# Mutating an antibody against DndE

The target was DndE from Bacillaceae, a protein involved in sulfur modification of DNA. The site combined helices, strands and loops and was rich in polar and charged side chains.

Target sequence: MNFRLKTTEEVAEILKELQSTTNLRPNLLSRIAISLSVLEKSIPNYVESDLNGLDFNRATLTGDQDYFYKAIITQHFGKPLTEEEYFPDLFNAHLTRGIEILSNEYKHLGNYEKLLNYLVNISITQLGEV

The binder was an antibody Fv with a heavy chain (HC) and a light chain (LC).

Starting sequences: VH: QVQLVQSGAEVAKPGTSVKLSCKASGYTSTFFEIQWVKQRPGQGLEWIGTIDPDDGETGYAQKFQGKATLTADKSSKTVYMHLSSLASEDSAVYYCAREENVFGDEIIYWGQGTSVTVSS VL: DIVMTQSHLSMSTSLGDPVSITCKASQDIGYNIAWYQQKPGQSPRRLIYSLFIRDIGVPDRFTGSGAGTDFTFTISSVQAEDLAVYYCQQYLNDDFTFGGGTKLEIK

Computed backbone of the complex, before any changes:
Amino acid sequence: MNFRLKTTEEVAEILKELQSTTNLRPNLLSRIAISLSVLEKSIPNYVESDLNGLDFNRATLTGDQDYFYKAIITQHFGKPLTEEEYFPDLFNAHLTRGIEILSNEYKHLGNYEKLLNYLVNISITQLGEV
Amino acid sequence: QVQLVQSGAEVAKPGTSVKLSCKASGYTSTFFEIQWVKQRPGQGLEWIGTIDPDDGETGYAQKFQGKATLTADKSSKTVYMHLSSLASEDSAVYYCAREENVFGDEIIYWGQGTSVTVSS
Amino acid sequence: DIVMTQSHLSMSTSLGDPVSITCKASQDIGYNIAWYQQKPGQSPRRLIYSLFIRDIGVPDRFTGSGAGTDFTFTISSVQAEDLAVYYCQQYLNDDFTFGGGTKLEIK
């Protein structure tokens, strides 16, 4: 069973830049990215090449909450997933899309405080719509 | 918290063998391998090999093929390294190490090291 | 067969000053580099992995940078407890190689 995920080089560079400017750890940024990606209704594009970025253990990416990320990705996908369908490929697709969303919002907002406000407001809106 | 406790110092004669142990205590995850590292006095670190303690699968550096043999006892959370045909260049400190997940972050634990002295 | 070269066997610095330790790989290793600290009489400790990610509990003064084959480990403000030997390590393709080590001395 493959418990490792390799990111694209672009995702790796974005994670490096965001850690440098926000002081948030890459595994936390990755979890935020998954959460942002599942807000988009469409299935993210699968990553089929350029796996020359960071190499993460699944436990490092999801921490003690792997069941939660599997559940929200499965719900988003709309039907049951095998373990191999879930990780690493679909997880990495969500990570890649979510990191792009996070990077675009940070560039638009321009600083860490505004990014935090954005993330808080997203969370409040999602709780209200449940 | 994981602790890795290694067996005590060994003094051995050339041409003999020794078996070193590395026992994990505390909570351990199922996704991580045990690494073994050699350090001769006053010198740097050399990777020996890895073992998956759950299924016993191993990998070795080419230099240590035939010299080191890694085995595991899953029930006791202990891995072993057997060093054969001991020579003076095998005199070193041998470390075991394990990656682990602590509060959602990856950390690596090291054993205290086992000193092996090969003397004629 | 990837060789990791640390060109300086030792370096001297003063408390509070920055210091940078370099490491060169014999081929492109991407992000597959880690940095280890070994204090006298102690087991090694990993400080940084994946080029720039600090292990939990590692102070902000320790950073890693570089690309391709050329890598740098930096301590932004050296503390007394930083007296140690520092090793780079590549782990591309689950094959592991350490650099020769750089001893940091405080003058």

Numbering is sequential along each chain, and residues without an HC or LC label belong to the target. All structures and binding outcomes were computed, and none was measured. Each mutant was built from and compared with the best design so far, called the template.

At the start, HC CDR1 lay against Phe3, Asn57 and Ala59, while HC CDR3 reached Arg25, Asn27 and Thr60. LC Tyr31 and LC Phe52 met the stretch from Ala12 to Gln19, along with Leu54.

## HC isoleucine 108 to glutamate

This mutation was predicted to improve binding. Neither side chain at this CDR3 position kept steady contact with the target, so the contacts did not explain the gain. The mutant became the template.

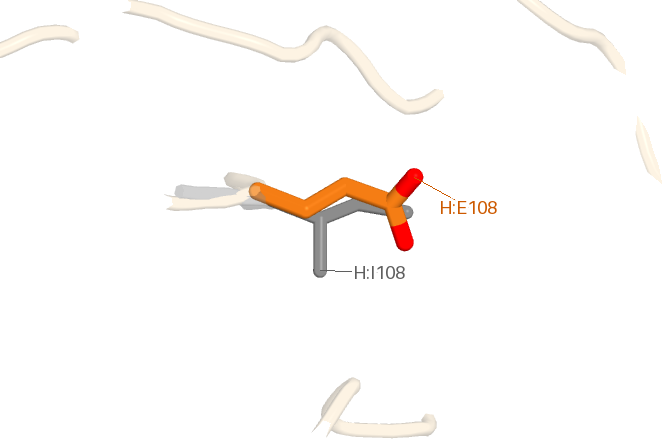
HC isoleucine 108 to glutamate, with the old side chain gray and the new one orange; target residues, blue in close-ups, are too distant to appear. Only one of the repeated predictions is pictured each time, with dashes for its possible hydrogen bonds; only those that persist from model to model count as bonds in the text.

## HC phenylalanine 31 to glutamate and LC tyrosine 91 to leucine

The double mutant engaged the modelled target more strongly than the template did. In CDR1, HC Phe31 had touched Phe3 and hydrogen-bonded through its backbone to Asn57, whereas HC Glu31 rested against both. LC position 91, in CDR3, had no lasting contact before or after. Both mutations were kept, though neither could be credited alone.

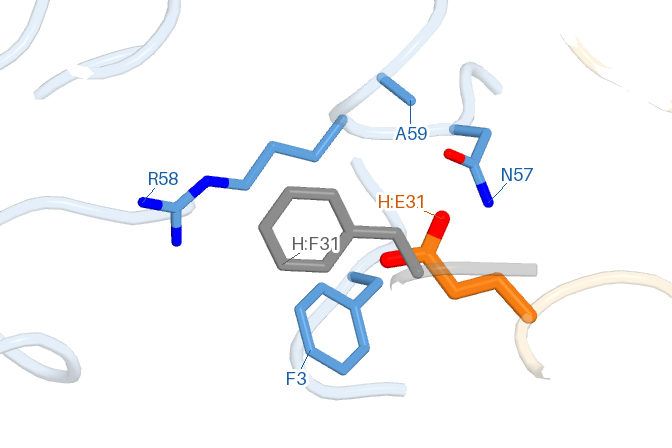
HC phenylalanine 31 to glutamate beside Phe3, Asn57 and Ala59.

## HC phenylalanine 103 to aspartate, HC aspartate 105 to asparagine and LC leucine 51 to phenylalanine

In simulations, this mutant bound far less favorably than the template and could not be placed reliably. HC Asp105 in CDR3 had formed a salt bridge with Arg25, which neutral asparagine cannot do. That was a plausible cause, although the other positions, previously only grazing the target, might have contributed. The template stood.

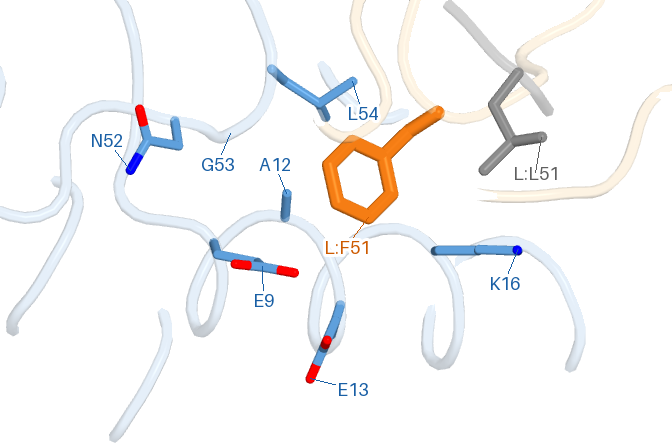
LC leucine 51 to phenylalanine near Glu13, Lys16 and Leu54.

## LC phenylalanine 52 to tyrosine

Tyrosine here was predicted to bind more tightly than the template. The CDR2 ring stayed against Lys16 and Gln19 but left Leu15 and Leu54, and its hydrogen bond to Gln19 now came from the side chain instead of the backbone. The binder shifted, gaining a salt bridge from HC Glu99 to Arg4 and losing the bond from HC Asp105 to Asn27. The added hydroxyl probably favored this new seating, and it was carried forward.

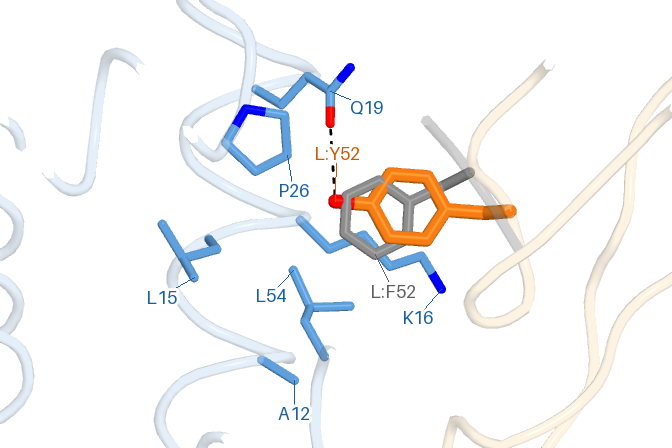
LC phenylalanine 52 to tyrosine among Leu15, Lys16, Gln19 and Leu54.

## HC phenylalanine 32 to tyrosine

This CDR1 mutation left predicted binding about the same. The ring still lay against Asn57, and the hydroxyl added a hydrogen bond to Thr60. Such a bond may only repay the cost of displacing water. The template was unchanged.

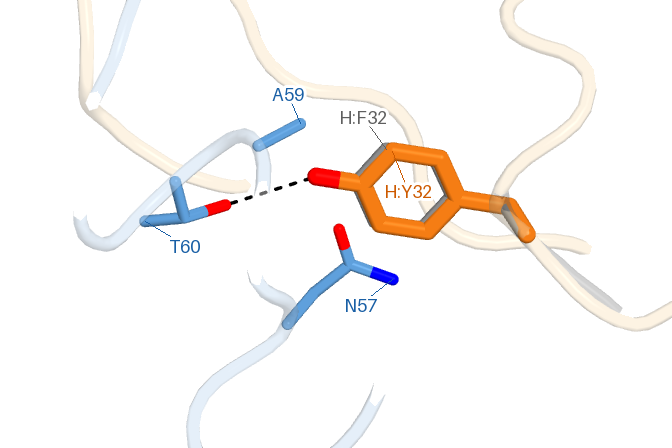
HC phenylalanine 32 to tyrosine near Asn57, Ala59 and Thr60.

## HC glutamate 31 to valine and LC asparagine 32 to glutamine

This pair engaged the target less strongly than the template in the model and was dropped. HC Val31 retained Phe3 but lost the backbone hydrogen bond to Asn57. In CDR1, LC Asn32 had hydrogen-bonded to Lys6 and the Leu51 backbone. The longer glutamine bonded to the Gly53 backbone instead and merely lay against Lys6 and Asn52. Either change could have been responsible.

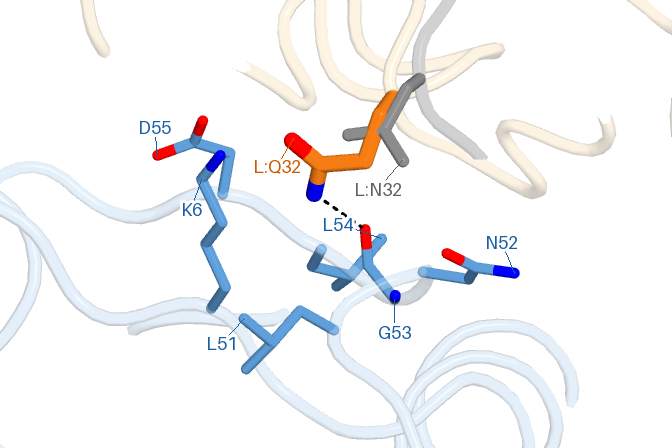
LC asparagine 32 to glutamine near Lys6, Leu51, Asn52 and Gly53.

## HC phenylalanine 32 to tyrosine, HC glutamate 106 to threonine and LC leucine 92 to asparagine

The simulated complex was far less favorable than the template's, and the mutant was discarded. The shorter HC Thr106 in CDR3 still touched Thr60 but lost glutamate's hydrogen bond to it. LC Asn92 gave up leucine's contacts with Lys6 and Leu51, and the salt bridge to Arg4 disappeared. Since HC Tyr32 had been neutral alone, the other two mutations were the likelier causes.

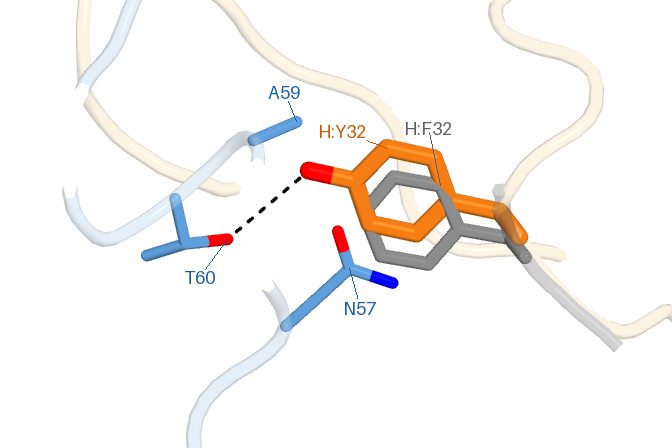
HC phenylalanine 32 to tyrosine beside Asn57, Ala59 and Thr60.

## LC tyrosine 52 to arginine

Arginine was expected to bind far more loosely than the template, and no dependable arrangement emerged. It removed the ring that had met Lys16 and Gln19, and its positive charge may have been repelled by Lys16. Tyrosine stayed.

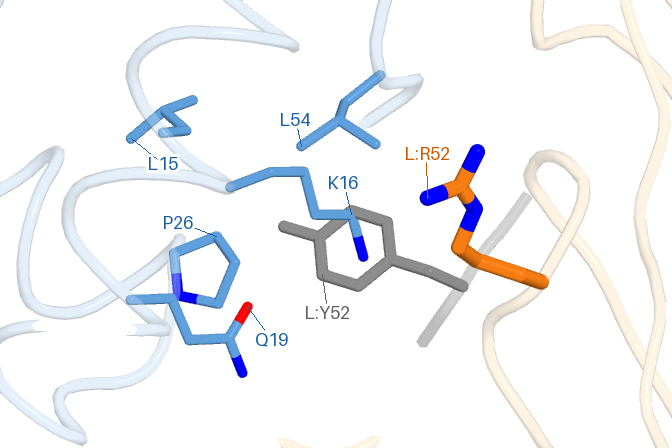
LC tyrosine 52 to arginine near Lys16, Gln19 and Pro26.

## HC threonine 28 to leucine, HC phenylalanine 32 to tyrosine and LC leucine 92 to lysine

Together these mutations improved predicted binding, and all entered the template. In CDR3, LC Lys92 traded leucine's contacts with Lys6 and Leu51 for a hydrogen bond to Asn52, which LC Asp28 now also bonded. HC Tyr32 again reached Thr60, while HC position 28 remained out of steady contact. The polar bonds around Asn52 offered a plausible explanation, but lysine was never tested alone.

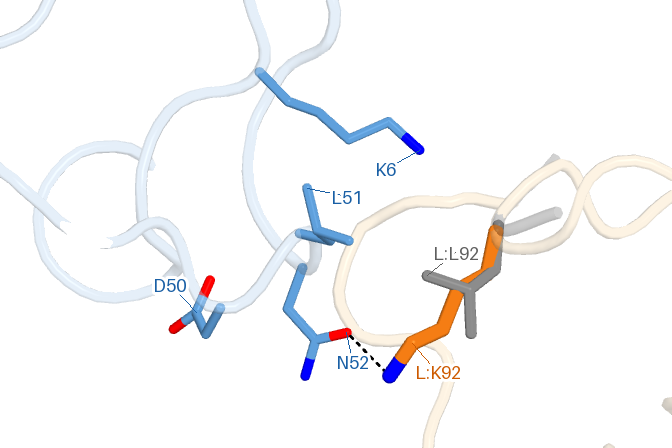
LC leucine 92 to lysine near Lys6, Asp50, Leu51 and Asn52.

## HC glycine 104 to threonine, LC isoleucine 29 to leucine and LC tyrosine 31 to glutamine

This mutant engaged the target far less strongly in the prediction, which left its position uncertain. LC Tyr31 in CDR1 had covered Glu9, Ala12, Gly53 and Leu54 and hydrogen-bonded to Glu13, a broad surface that glutamine would struggle to match. Threonine might also have strained the loop where the HC Gly104 backbone had bonded to Asn27. LC Ile29 had only brushed Asn52. None of the mutations was kept.

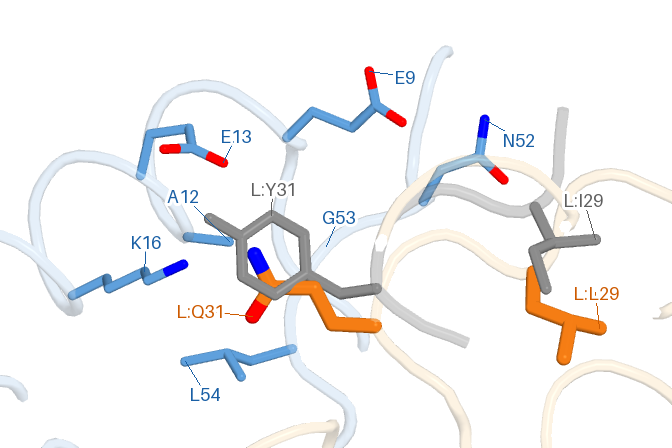
LC tyrosine 31 to glutamine and isoleucine 29 to leucine near Glu9, Glu13, Asn52 and Leu54.

## HC tyrosine 32 to leucine and LC glycine 30 to leucine

In simulations, the pair bound far less favorably than the template and was set aside. HC Leu32 kept Asn57 but lost the bond to Thr60. LC Leu30 pressed against Asn52, which glycine had scarcely reached, and the binder shifted, breaking the bond from LC Asp28 to Asn52. Crowding in LC CDR1 or loss of the HC ring could each have mattered.

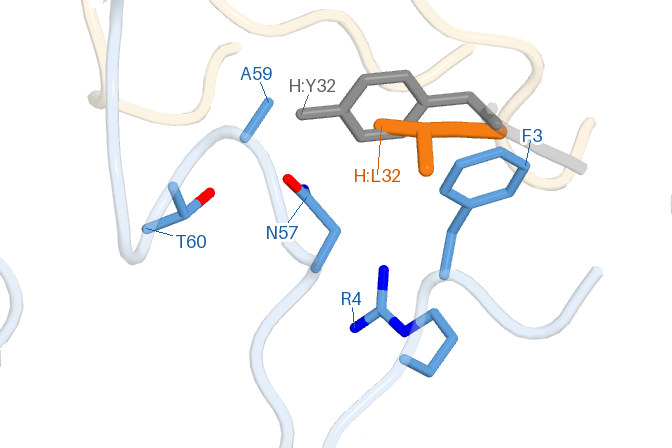
HC tyrosine 32 to leucine near Asn57, Ala59 and Thr60.

## LC isoleucine 53 to tryptophan

Tryptophan was predicted to be far weaker than the template and was not retained. Isoleucine in CDR2 had only skimmed Pro26 and Leu54, whereas the indole leaned on Pro26. Some contacts formed elsewhere, but LC Asp28 lost its bond to Asn52 and LC Asn32 its bond to Leu51. The extra bulk seemed to disturb the wider fit.

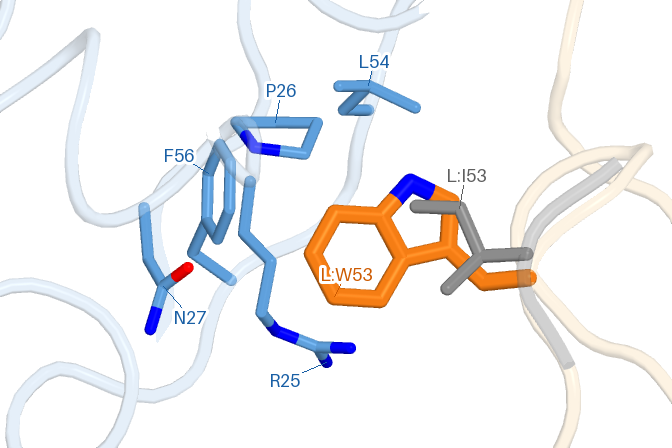
LC isoleucine 53 to tryptophan near Arg25, Pro26 and Leu54.

## LC tyrosine 52 to tryptophan

This mutation caused a large loss of predicted binding, so tyrosine remained. The larger ring added contact with Leu15, Pro26 and Leu54 but lost the hydrogen bond to Gln19. The binder moved, giving up the Arg4 salt bridge and the bond from LC Asp28 to Asn52. More local contact apparently came at the expense of distant polar pairs.

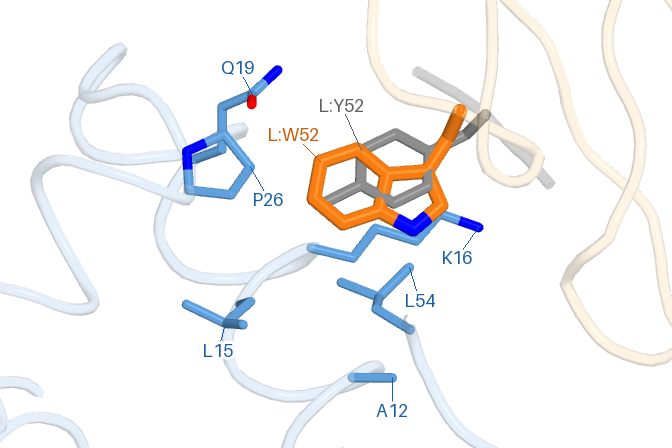
LC tyrosine 52 to tryptophan among Leu15, Lys16, Gln19, Pro26 and Leu54.

## LC tyrosine 52 to phenylalanine

The reversion engaged the modelled target less strongly than the template and was dropped. Phenylalanine returned to Leu15 and Leu54, bonding to Gln19 only through its backbone. The binder shifted, again losing the Arg4 salt bridge and the bond from LC Asp28 to Asn52. This supported the inference that the hydroxyl helped position the whole Fv.

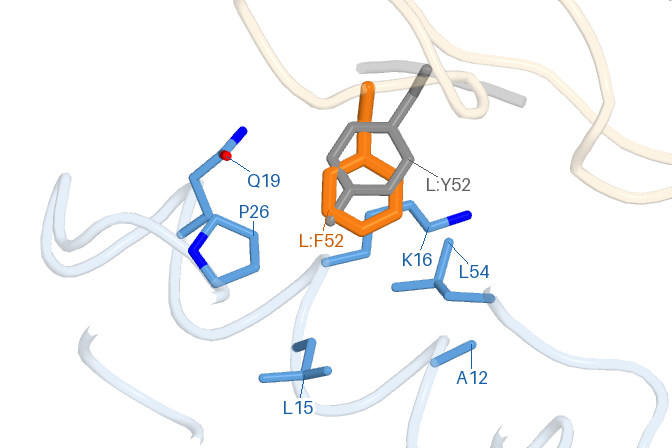
LC tyrosine 52 to phenylalanine among Leu15, Lys16, Gln19 and Leu54.

## HC phenylalanine 103 to valine, LC aspartate 28 to glutamate and LC serine 50 to tyrosine

Simulations placed this mutant far below the template, which stood. HC Val103 lost a faint contact with Arg25, and the longer LC Glu28 no longer hydrogen-bonded to Asn52. In CDR2, LC Tyr50 lay against Leu54 and Asp55, which serine had hardly reached, while HC Glu106 lost Thr60. The new ring may have acted as a wedge, but its effect was not isolated.

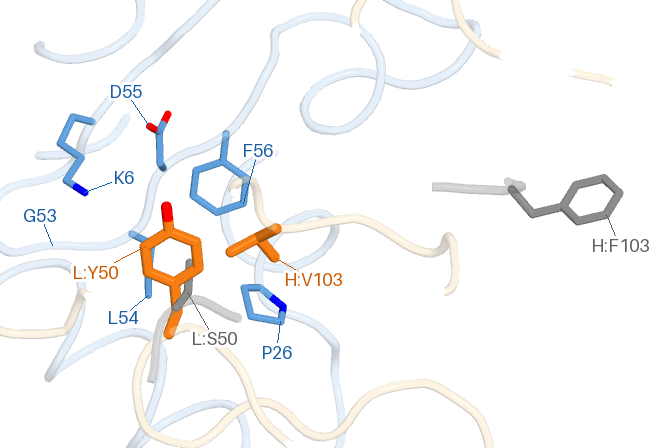
LC serine 50 to tyrosine and HC phenylalanine 103 to valine, with Pro26, Leu54 and Asp55.

## The resulting design

The best design carried HC Leu28, Glu31, Tyr32 and Glu108 with LC Tyr52, Leu91 and Lys92. It was predicted to bind far better than the starting antibody, with a confidently modelled interface.

Final sequences: VH: QVQLVQSGAEVAKPGTSVKLSCKASGYLSTEYEIQWVKQRPGQGLEWIGTIDPDDGETGYAQKFQGKATLTADKSSKTVYMHLSSLASEDSAVYYCAREENVFGDEIEYWGQGTSVTVSS VL: DIVMTQSHLSMSTSLGDPVSITCKASQDIGYNIAWYQQKPGQSPRRLIYSLYIRDIGVPDRFTGSGAGTDFTFTISSVQAEDLAVYYCQQLKNDDFTFGGGTKLEIK

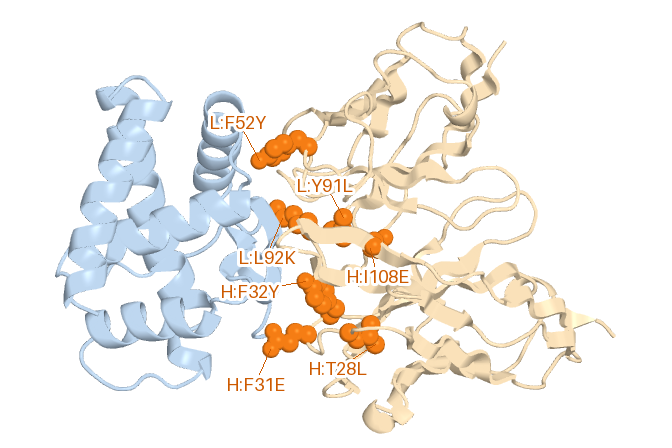
The final complex, with the target pale blue, the binder pale orange and the mutated side chains as orange spheres.

## What the target wanted from a binder

The predictions favored tyrosine at LC position 52, with its ring against Lys16 and a hydrogen bond to Gln19. Phenylalanine, tryptophan and arginine all fared worse. HC position 32, beside Asn57, accepted either phenylalanine or tyrosine.

Other preferences were less certain because they rested on contacts and combined mutations. The favored design placed LC Tyr31 across Glu9, Ala12, Glu13 and Leu54, and HC Glu31 against Phe3. Acidic HC Glu99, Asp105 and Glu106 met Arg4, Arg25 and Thr60, respectively. Polar side chains of suitable length served the rest, with LC Asn32 at Lys6 and LC Asp28 and Lys92 at Asn52.

The predictions argued against tryptophan at LC position 53 and, more tentatively, against bulk at LC positions 30 and 50 or HC position 104. Added packing was best avoided when it cost polar contacts elsewhere.